Side-chain swaps in a nanobody against Rap1a

The surface this nanobody covers on Rap1a, an immunity protein domain-containing protein from Variovorax, consists of two helical stretches and the loop between them. It mixes tyrosines and aliphatic side chains with polar and charged groups. All structures and outcomes here come from a computational model, and none has been checked by experiment.

Target: MPRFHRMFGLLLALAMVSGAAQANTNGNELLAWLGGANQERADALRYIDGVVDGIAVGSQTAGKETVCLPAGVNLGQIADLVAQDIRRTPATRHLDAYVLIYASLVNTWPCKPSN

Starting nanobody: QVQLVESGGSLVQPGGSLRLSCAASGRTSDIFIMGWFRQAPGKEREFVAAIALELDTINYADSAKGRFTLSRDNTKNTVYLQMNSLKPDDTAVYYCAAFTLNRDDPSALFKGYWGQGTQVTVSS

The two are predicted to dock like this:
């Protein structure tokens, strides 16, 4: 007698859960960090550095580079640029800071369009 | 040079659901962020939800988390706001917004475009 096997496989969906709610800071919070004391500013610089690294990893994974940093650009310069861009654009300060960092970098140092 | 048209605002009972749509036209390839803001009578306009289109990442205001879902169609020209478990406090005019990179004018990172708004009313 043939048995019908249930076609119900348990599909393990990889849920990106708890870290996202805690890891994301907004533009207002990043500005406050950058204007803070030495440790707060150092923490903000580490956050920006992590975002820059994440952009690079994401570009390599997707096979498409969008931000092309010139040689010699340092983290302090990036932080100054990002702070100015966020400060002068109040309407979007509620967005996650990494979105604003990416927008600032891609606007300032876009890669050439590929053919 | 971006035009935004909202639709889907309606009167609903508490606990009900609504889906808002925003269709963009014009120079839509320049849009970096699309999203929703709302303004209740006598209050300031507040952020609800937005998507960074190239990054495919969504931000929600705390008041929207867990109840509202932002999505888009495959063309990236239309965004939707699914609103569940609606409360009287959600009563507002909902505005679609689009933000383009402001490459021609260094006075701000983004140039903002706004729709006319669609009224959402939640009452018993």
């Amino acid at each position: 007698m043939p048995r019908f096997h249930r076609m119900f496989g348990l599909l393990l969906a990889l849920a990106m859960v708890s870290g996202a709610a805690q890891a994301n800071t907004n533009g207002n919070e990043l500005l406050a960090w950058l204007g803070g004391a030495n440790q707060e500013r150092a923490d903000a610089l580490r956050y920006i550095d992590g975002v820059v690294d994440g952009i690079a990893v994401g570009s390599q994974t997707a096979g498409k580079e969008t931000v092309c940093l010139p040689a010699g650009v340092n983290l302090g310069q990036i932080a100054d640029l990002v702070a100015q861009d966020i400060r002068r654009t109040p309407a979007t300060r509620h967005l996650d800071a990494y979105v604003l960092i990416y927008a600032s970098l891609v606007n300032t140092w876009p890669c050439k369009p590929s053919n | 040079q971006v035009q935004l048209v909202e639709s889907g605002g309606s009167l609903v009972q508490p606990g009900g659901s609504l889906r808002l749509s925003c269709a963009a036209s014009g120079r839509t390839s320049d849009i970096f962020i699309m999203g929703w803001f709302r303004q209740a009578p006598g209050k300031e306009r507040e952020f609800v939800a937005a998507i960074a289109l190239e990054l495919d990442t969504i931000n929600y205001a705390d008041s929207a988390k867990g109840r509202f879902t932002l999505s888009r169609d495959n063309t990236k020209n239309t965004v939707y706001l699914q609103m569940n478990s609606l409360k009287p406090d959600d009563t507002a005019v909902y505005y679609c917004a689009a933000f383009t990179l402001n490459r021609d004018d260094p006075s701000a990172l983004f140039k903002g475009y706004w729709g006319q708004g669609t009224q959402v009313t939640v009452s018993s």

Numbering runs sequentially along each chain and follows no antibody scheme. Every swap is in the binder, and each variant is compared with the baseline, the best design so far.

1. T57N+P106R is predicted to stabilize the complex. In CDR2, T57 only rests against target Y98, whereas N57 also hydrogen-bonds to D96 and Y98 and touches V99. In CDR3, R106 keeps proline's backbone hydrogen bond to target R88, adding a salt bridge to D85 and a hydrogen bond to T108. Either swap could be responsible, and both enter the baseline.

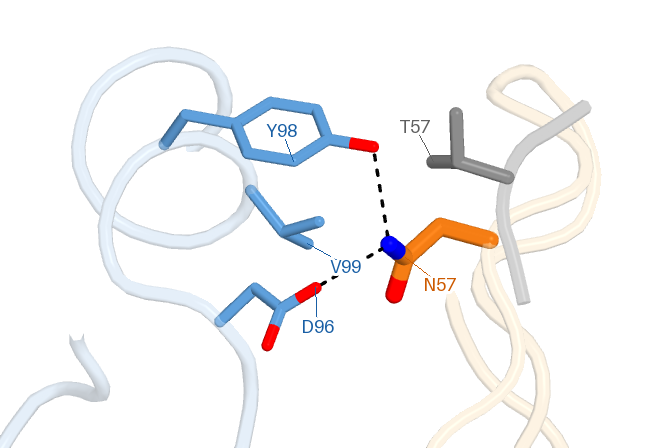
T57N beside target D96, Y98 and V99, with the old side chain gray, the new one orange and target residues blue. The close-ups each come from a single predicted structure, whose polar contacts are dashed; the text counts only contacts that most of the models share.

2. With F32K+L101I, predicted binding is sharply reduced. In the baseline, F32 of CDR1 lies against target Y102 and A103, and L101 of CDR3 against A103 and N107. The model cannot place the variant reliably, so its contacts are unknown. A charged lysine may suit this largely nonpolar patch poorly. Both swaps are dropped.

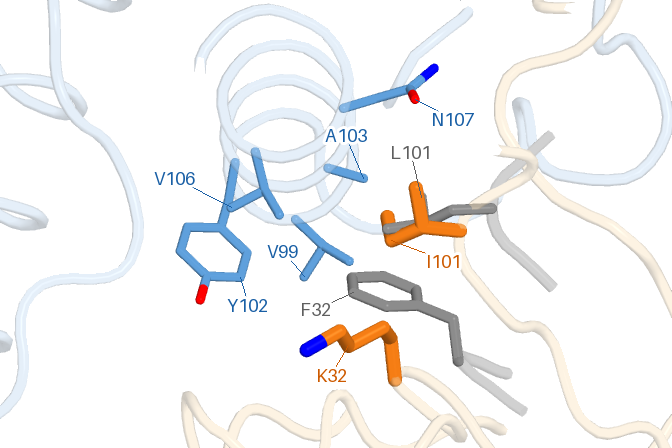
F32K and L101I near target Y102, A103 and N107.

3. F32D+L101A is strongly disfavored by the calculation. D32 makes no lasting contact, and the short A101 only grazes target N107. Binder F110 also loses target L100. Shrinking both side chains probably leaves the helix around A103 uncovered, and the baseline stands.

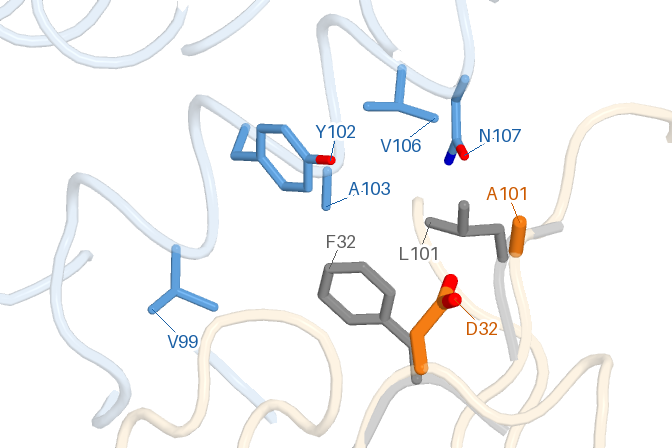
F32D and L101A with target Y102, A103 and N107.

4. The model finds F32I+L101F less likely to bind. F101 retains leucine's partners and reaches target V106, but I32 fails to hold Y102 and A103. Among other changes, binder R106 loses its salt bridge. Hydrophobicity alone seems insufficient at position 32, though the swaps are not separated here. Neither is kept.

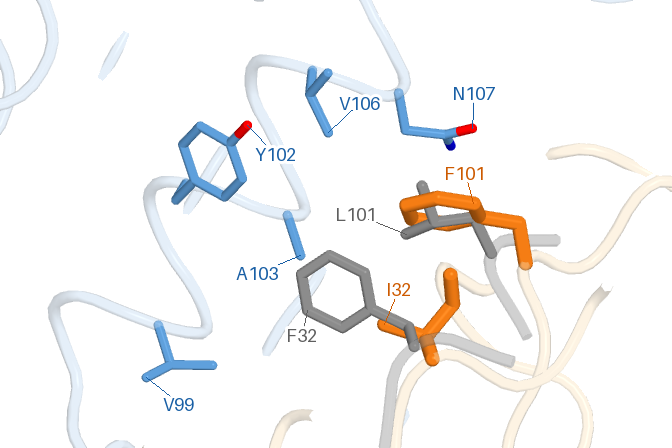
F32I and L101F beside target Y102, A103, V106 and N107.

5. F32I+L55F is predicted to diminish binding greatly. In CDR2, F55 adds target Y98 to the V99 and Y102 that leucine already touches. I32 again has no stable partner, which may outweigh that gain. The pair is set aside.

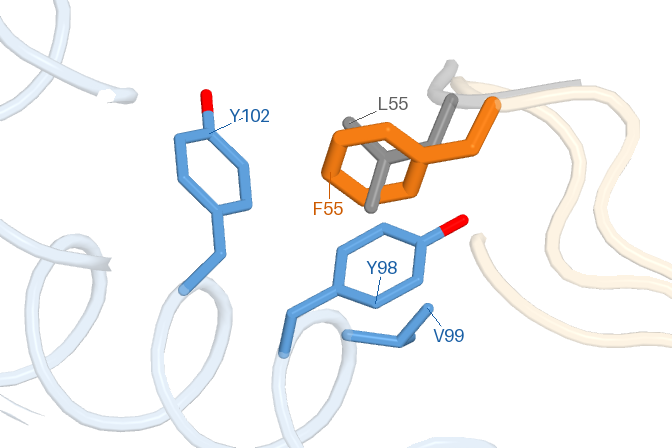
L55F with target Y98, V99 and Y102.

6. L55F alone is predicted to boost binding. Its ring spans target Y98, V99 and Y102, a patch suited to a broad aromatic side chain, although binder N57 no longer lies against Y98 and F47 leaves L95. The comparison with variant 5 points to F32I as the liability there. F55 joins the baseline.

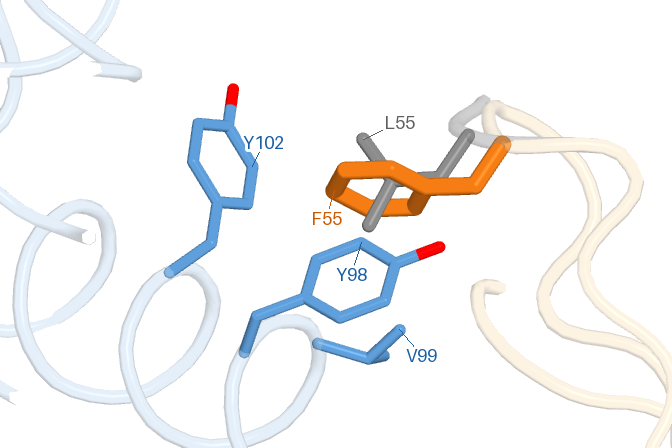
L55F with target Y98, V99 and Y102.

7. A108W+L109I, both in CDR3, is predicted to destabilize the complex. W108 leans on target R88, which alanine hardly reaches. I109 keeps D85 and S104 but loses leucine's contact with A103 and its backbone hydrogen bond to T89. Binder R106 loses its polar contacts too, suggesting that the loop shifts. The baseline is retained.

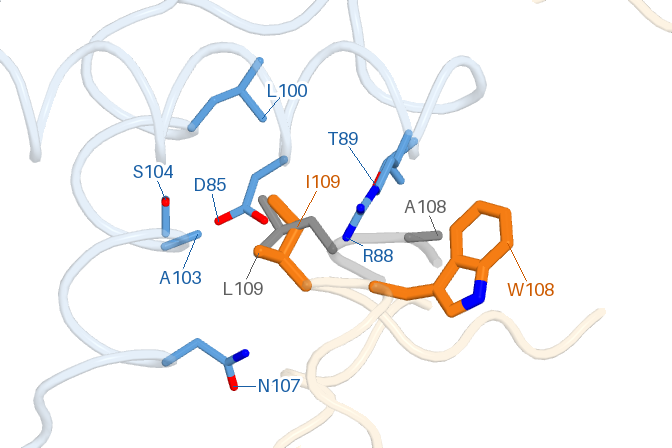
A108W and L109I among target D85, R88, T89, A103 and S104.

8. S107Y+F110L is much less likely to bind, by the model. Like serine, Y107 merely brushes target R88. F110 in CDR3 touches T89, T92, L100 and A103, whereas L110 reaches only the threonines. The missing ring is a plausible cause, though binder R106 also loses hydrogen bonds. The swaps are discarded.

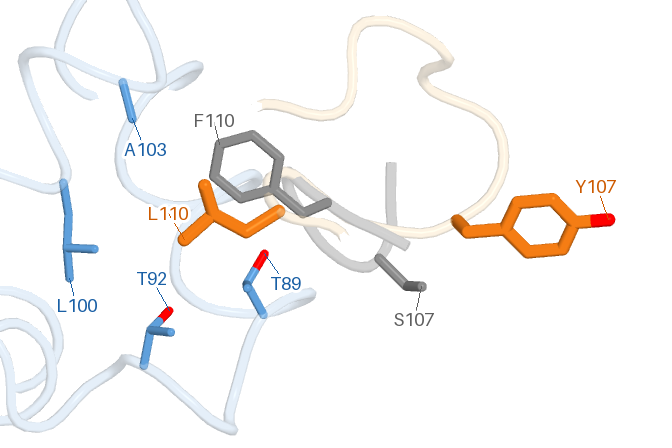
S107Y and F110L with target T89, T92, L100 and A103.

9. Predicted binding falls steeply for E54I+F110H. I54 in CDR2 meets target Y102, where the baseline's glutamate has no consistent contact. H110 keeps T89 and T92 and hydrogen-bonds to the latter, yet it too gives up L100 and A103. A smaller polar ring probably cannot replace phenylalanine's nonpolar surface. Neither swap is adopted.

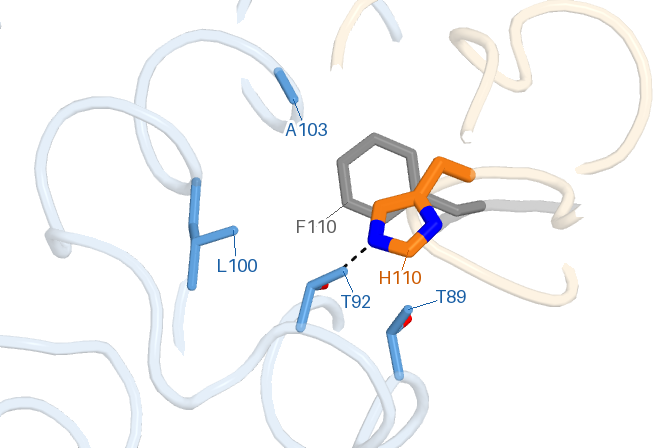
F110H near target T89, T92, L100 and A103.

10. The calculation heavily disfavors A50W+S107F. A50 in CDR2 scarcely meets target L95, while W50 presses against L95, D96 and V99. F107, like serine, only skims R88. Binder N59 loses L95 and its hydrogen bond to the D96 backbone, so the tryptophan may be crowding out a useful neighbor. The baseline stays.

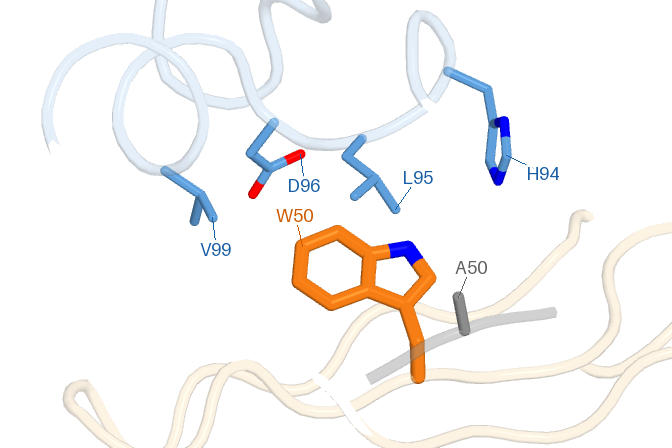
A50W beside target H94, L95, D96 and V99.

11. F32H+N59S is predicted to diminish binding. H32 does not sustain phenylalanine's contacts with target V99, Y102 and A103. S59 in CDR2 still touches L95 but lacks asparagine's hydrogen bonds to the side chain and backbone of D96, perhaps because it is too short. Either loss could matter, and neither swap is kept.

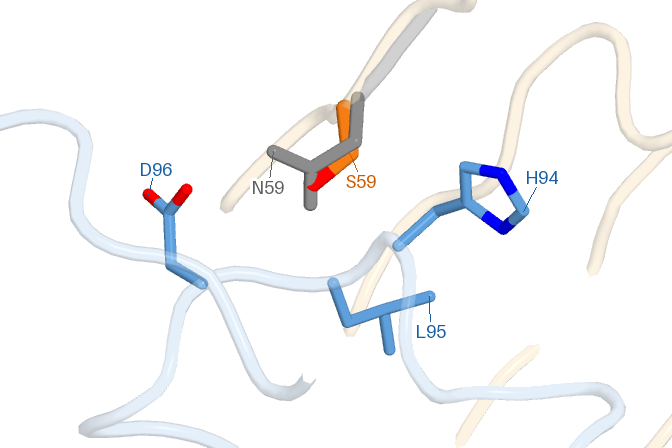
N59S with target H94, L95 and D96.

12. N59W+R103N is predicted to destabilize the complex severely. W59 covers target L95, D96 and V99 and still hydrogen-bonds to D96, but the bond to that residue's backbone disappears. In CDR3, N103 loses arginine's hydrogen bond to the target V106 backbone and only grazes N107. Added bulk apparently fails to compensate, so the baseline holds.

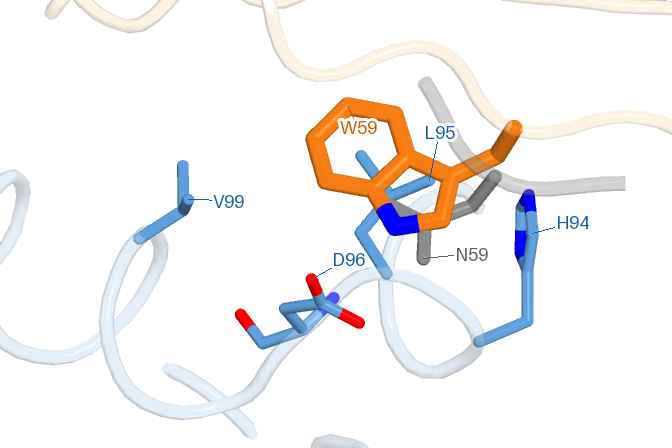
N59W with target H94, L95, D96 and V99.

13. R106Y leaves predicted binding essentially unchanged. Tyrosine preserves the backbone hydrogen bond to target R88 while giving up the D85 salt bridge and the T108 hydrogen bond. Those side-chain interactions therefore seem dispensable, possibly because water competes for them. R106 remains.

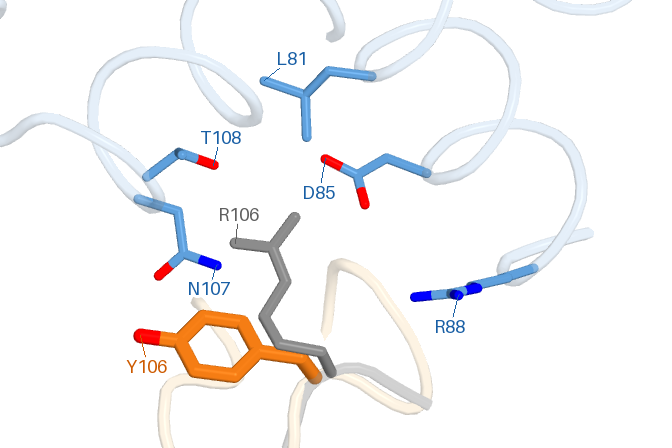
R106Y near target D85, R88 and T108.

14. N57S makes little difference to the calculation. Serine keeps a hydrogen bond to target D96 but drops the one to Y98, along with asparagine's close fit against D96 and V99. A small polar group appears sufficient. With no gain, the baseline keeps N57.

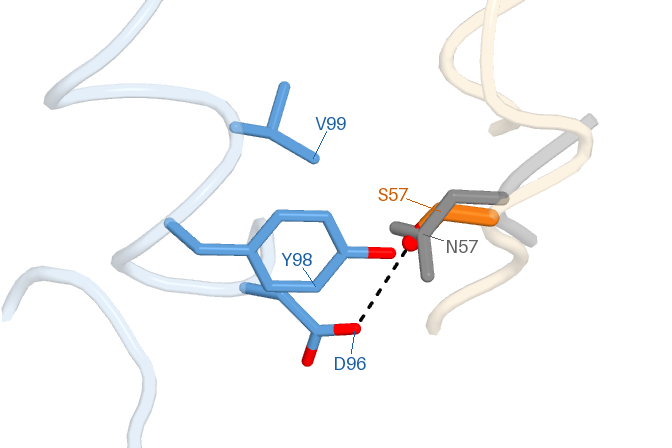
N57S beside target D96, Y98 and V99.

15. With F55T, predicted binding is greatly reduced. Threonine hardly reaches target Y98 and abandons V99 and Y102. This single swap fits the trend at position 55: phenylalanine outdoes leucine and far outdoes threonine, probably by covering more nonpolar surface. F55 stays.

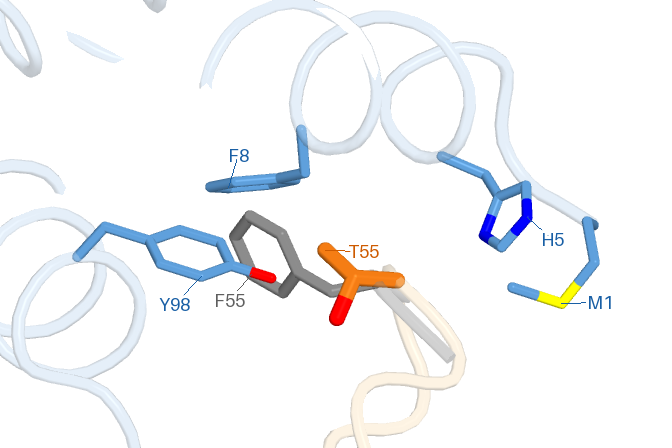
F55T, with the old binder laid onto the new pose and target M1, H5, F8 and Y98 drawn.

16. F32W+N57S is favored by the calculation. W32 holds target Y102 and A103 and trades V99 for V106, while S57 again bonds only to D96. Binder N59 gains a hydrogen bond to the H94 backbone, and R103 loses its bond to V106. Since N57S alone is neutral, the larger ring probably supplies the improvement. Both swaps are carried forward.

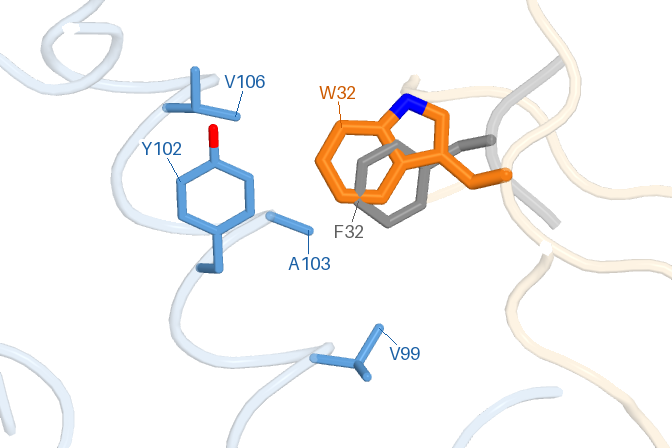
F32W with target V99, Y102, A103 and V106.

Variant 16 is the best design overall, differing from the start by F32W+L55F+T57S+P106R. It is predicted to bind far better than the starting nanobody, and the model is confident in its interface.

Final nanobody: QVQLVESGGSLVQPGGSLRLSCAASGRTSDIWIMGWFRQAPGKEREFVAAIALEFDSINYADSAKGRFTLSRDNTKNTVYLQMNSLKPDDTAVYYCAAFTLNRDDRSALFKGYWGQGTQVTVSS

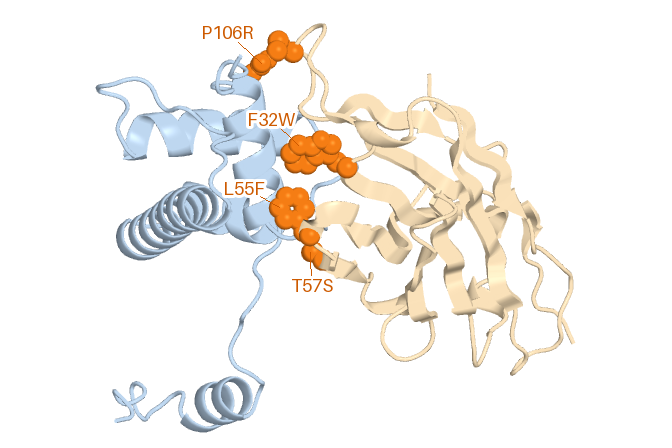
The final complex, with the target pale blue, the binder pale orange and side chains that differ from the start as orange spheres.

The predictions favor large, hydrophobic aromatic side chains along the target helix from Y98 to V106: phenylalanine at binder position 55 over Y98, V99 and Y102, and tryptophan at 32 over Y102, A103 and V106. They also support keeping F110 near T89, T92 and A103, with leucines at 101 and 109, although these positions were changed only in pairs.

Around target D96, the model prefers compact hydrogen-bonding residues: asparagine at binder position 59, and serine or asparagine at 57. Position 106 accepts arginine or tyrosine, both bonding to target R88 through their backbone.

The changes to avoid are threonine at binder position 55 and isoleucine at 32. Paired swaps also caution against charged residues or histidine at 32, smaller side chains at 110, tryptophan at 50 or 59, and aromatic rings at 107, where they find almost nothing to touch.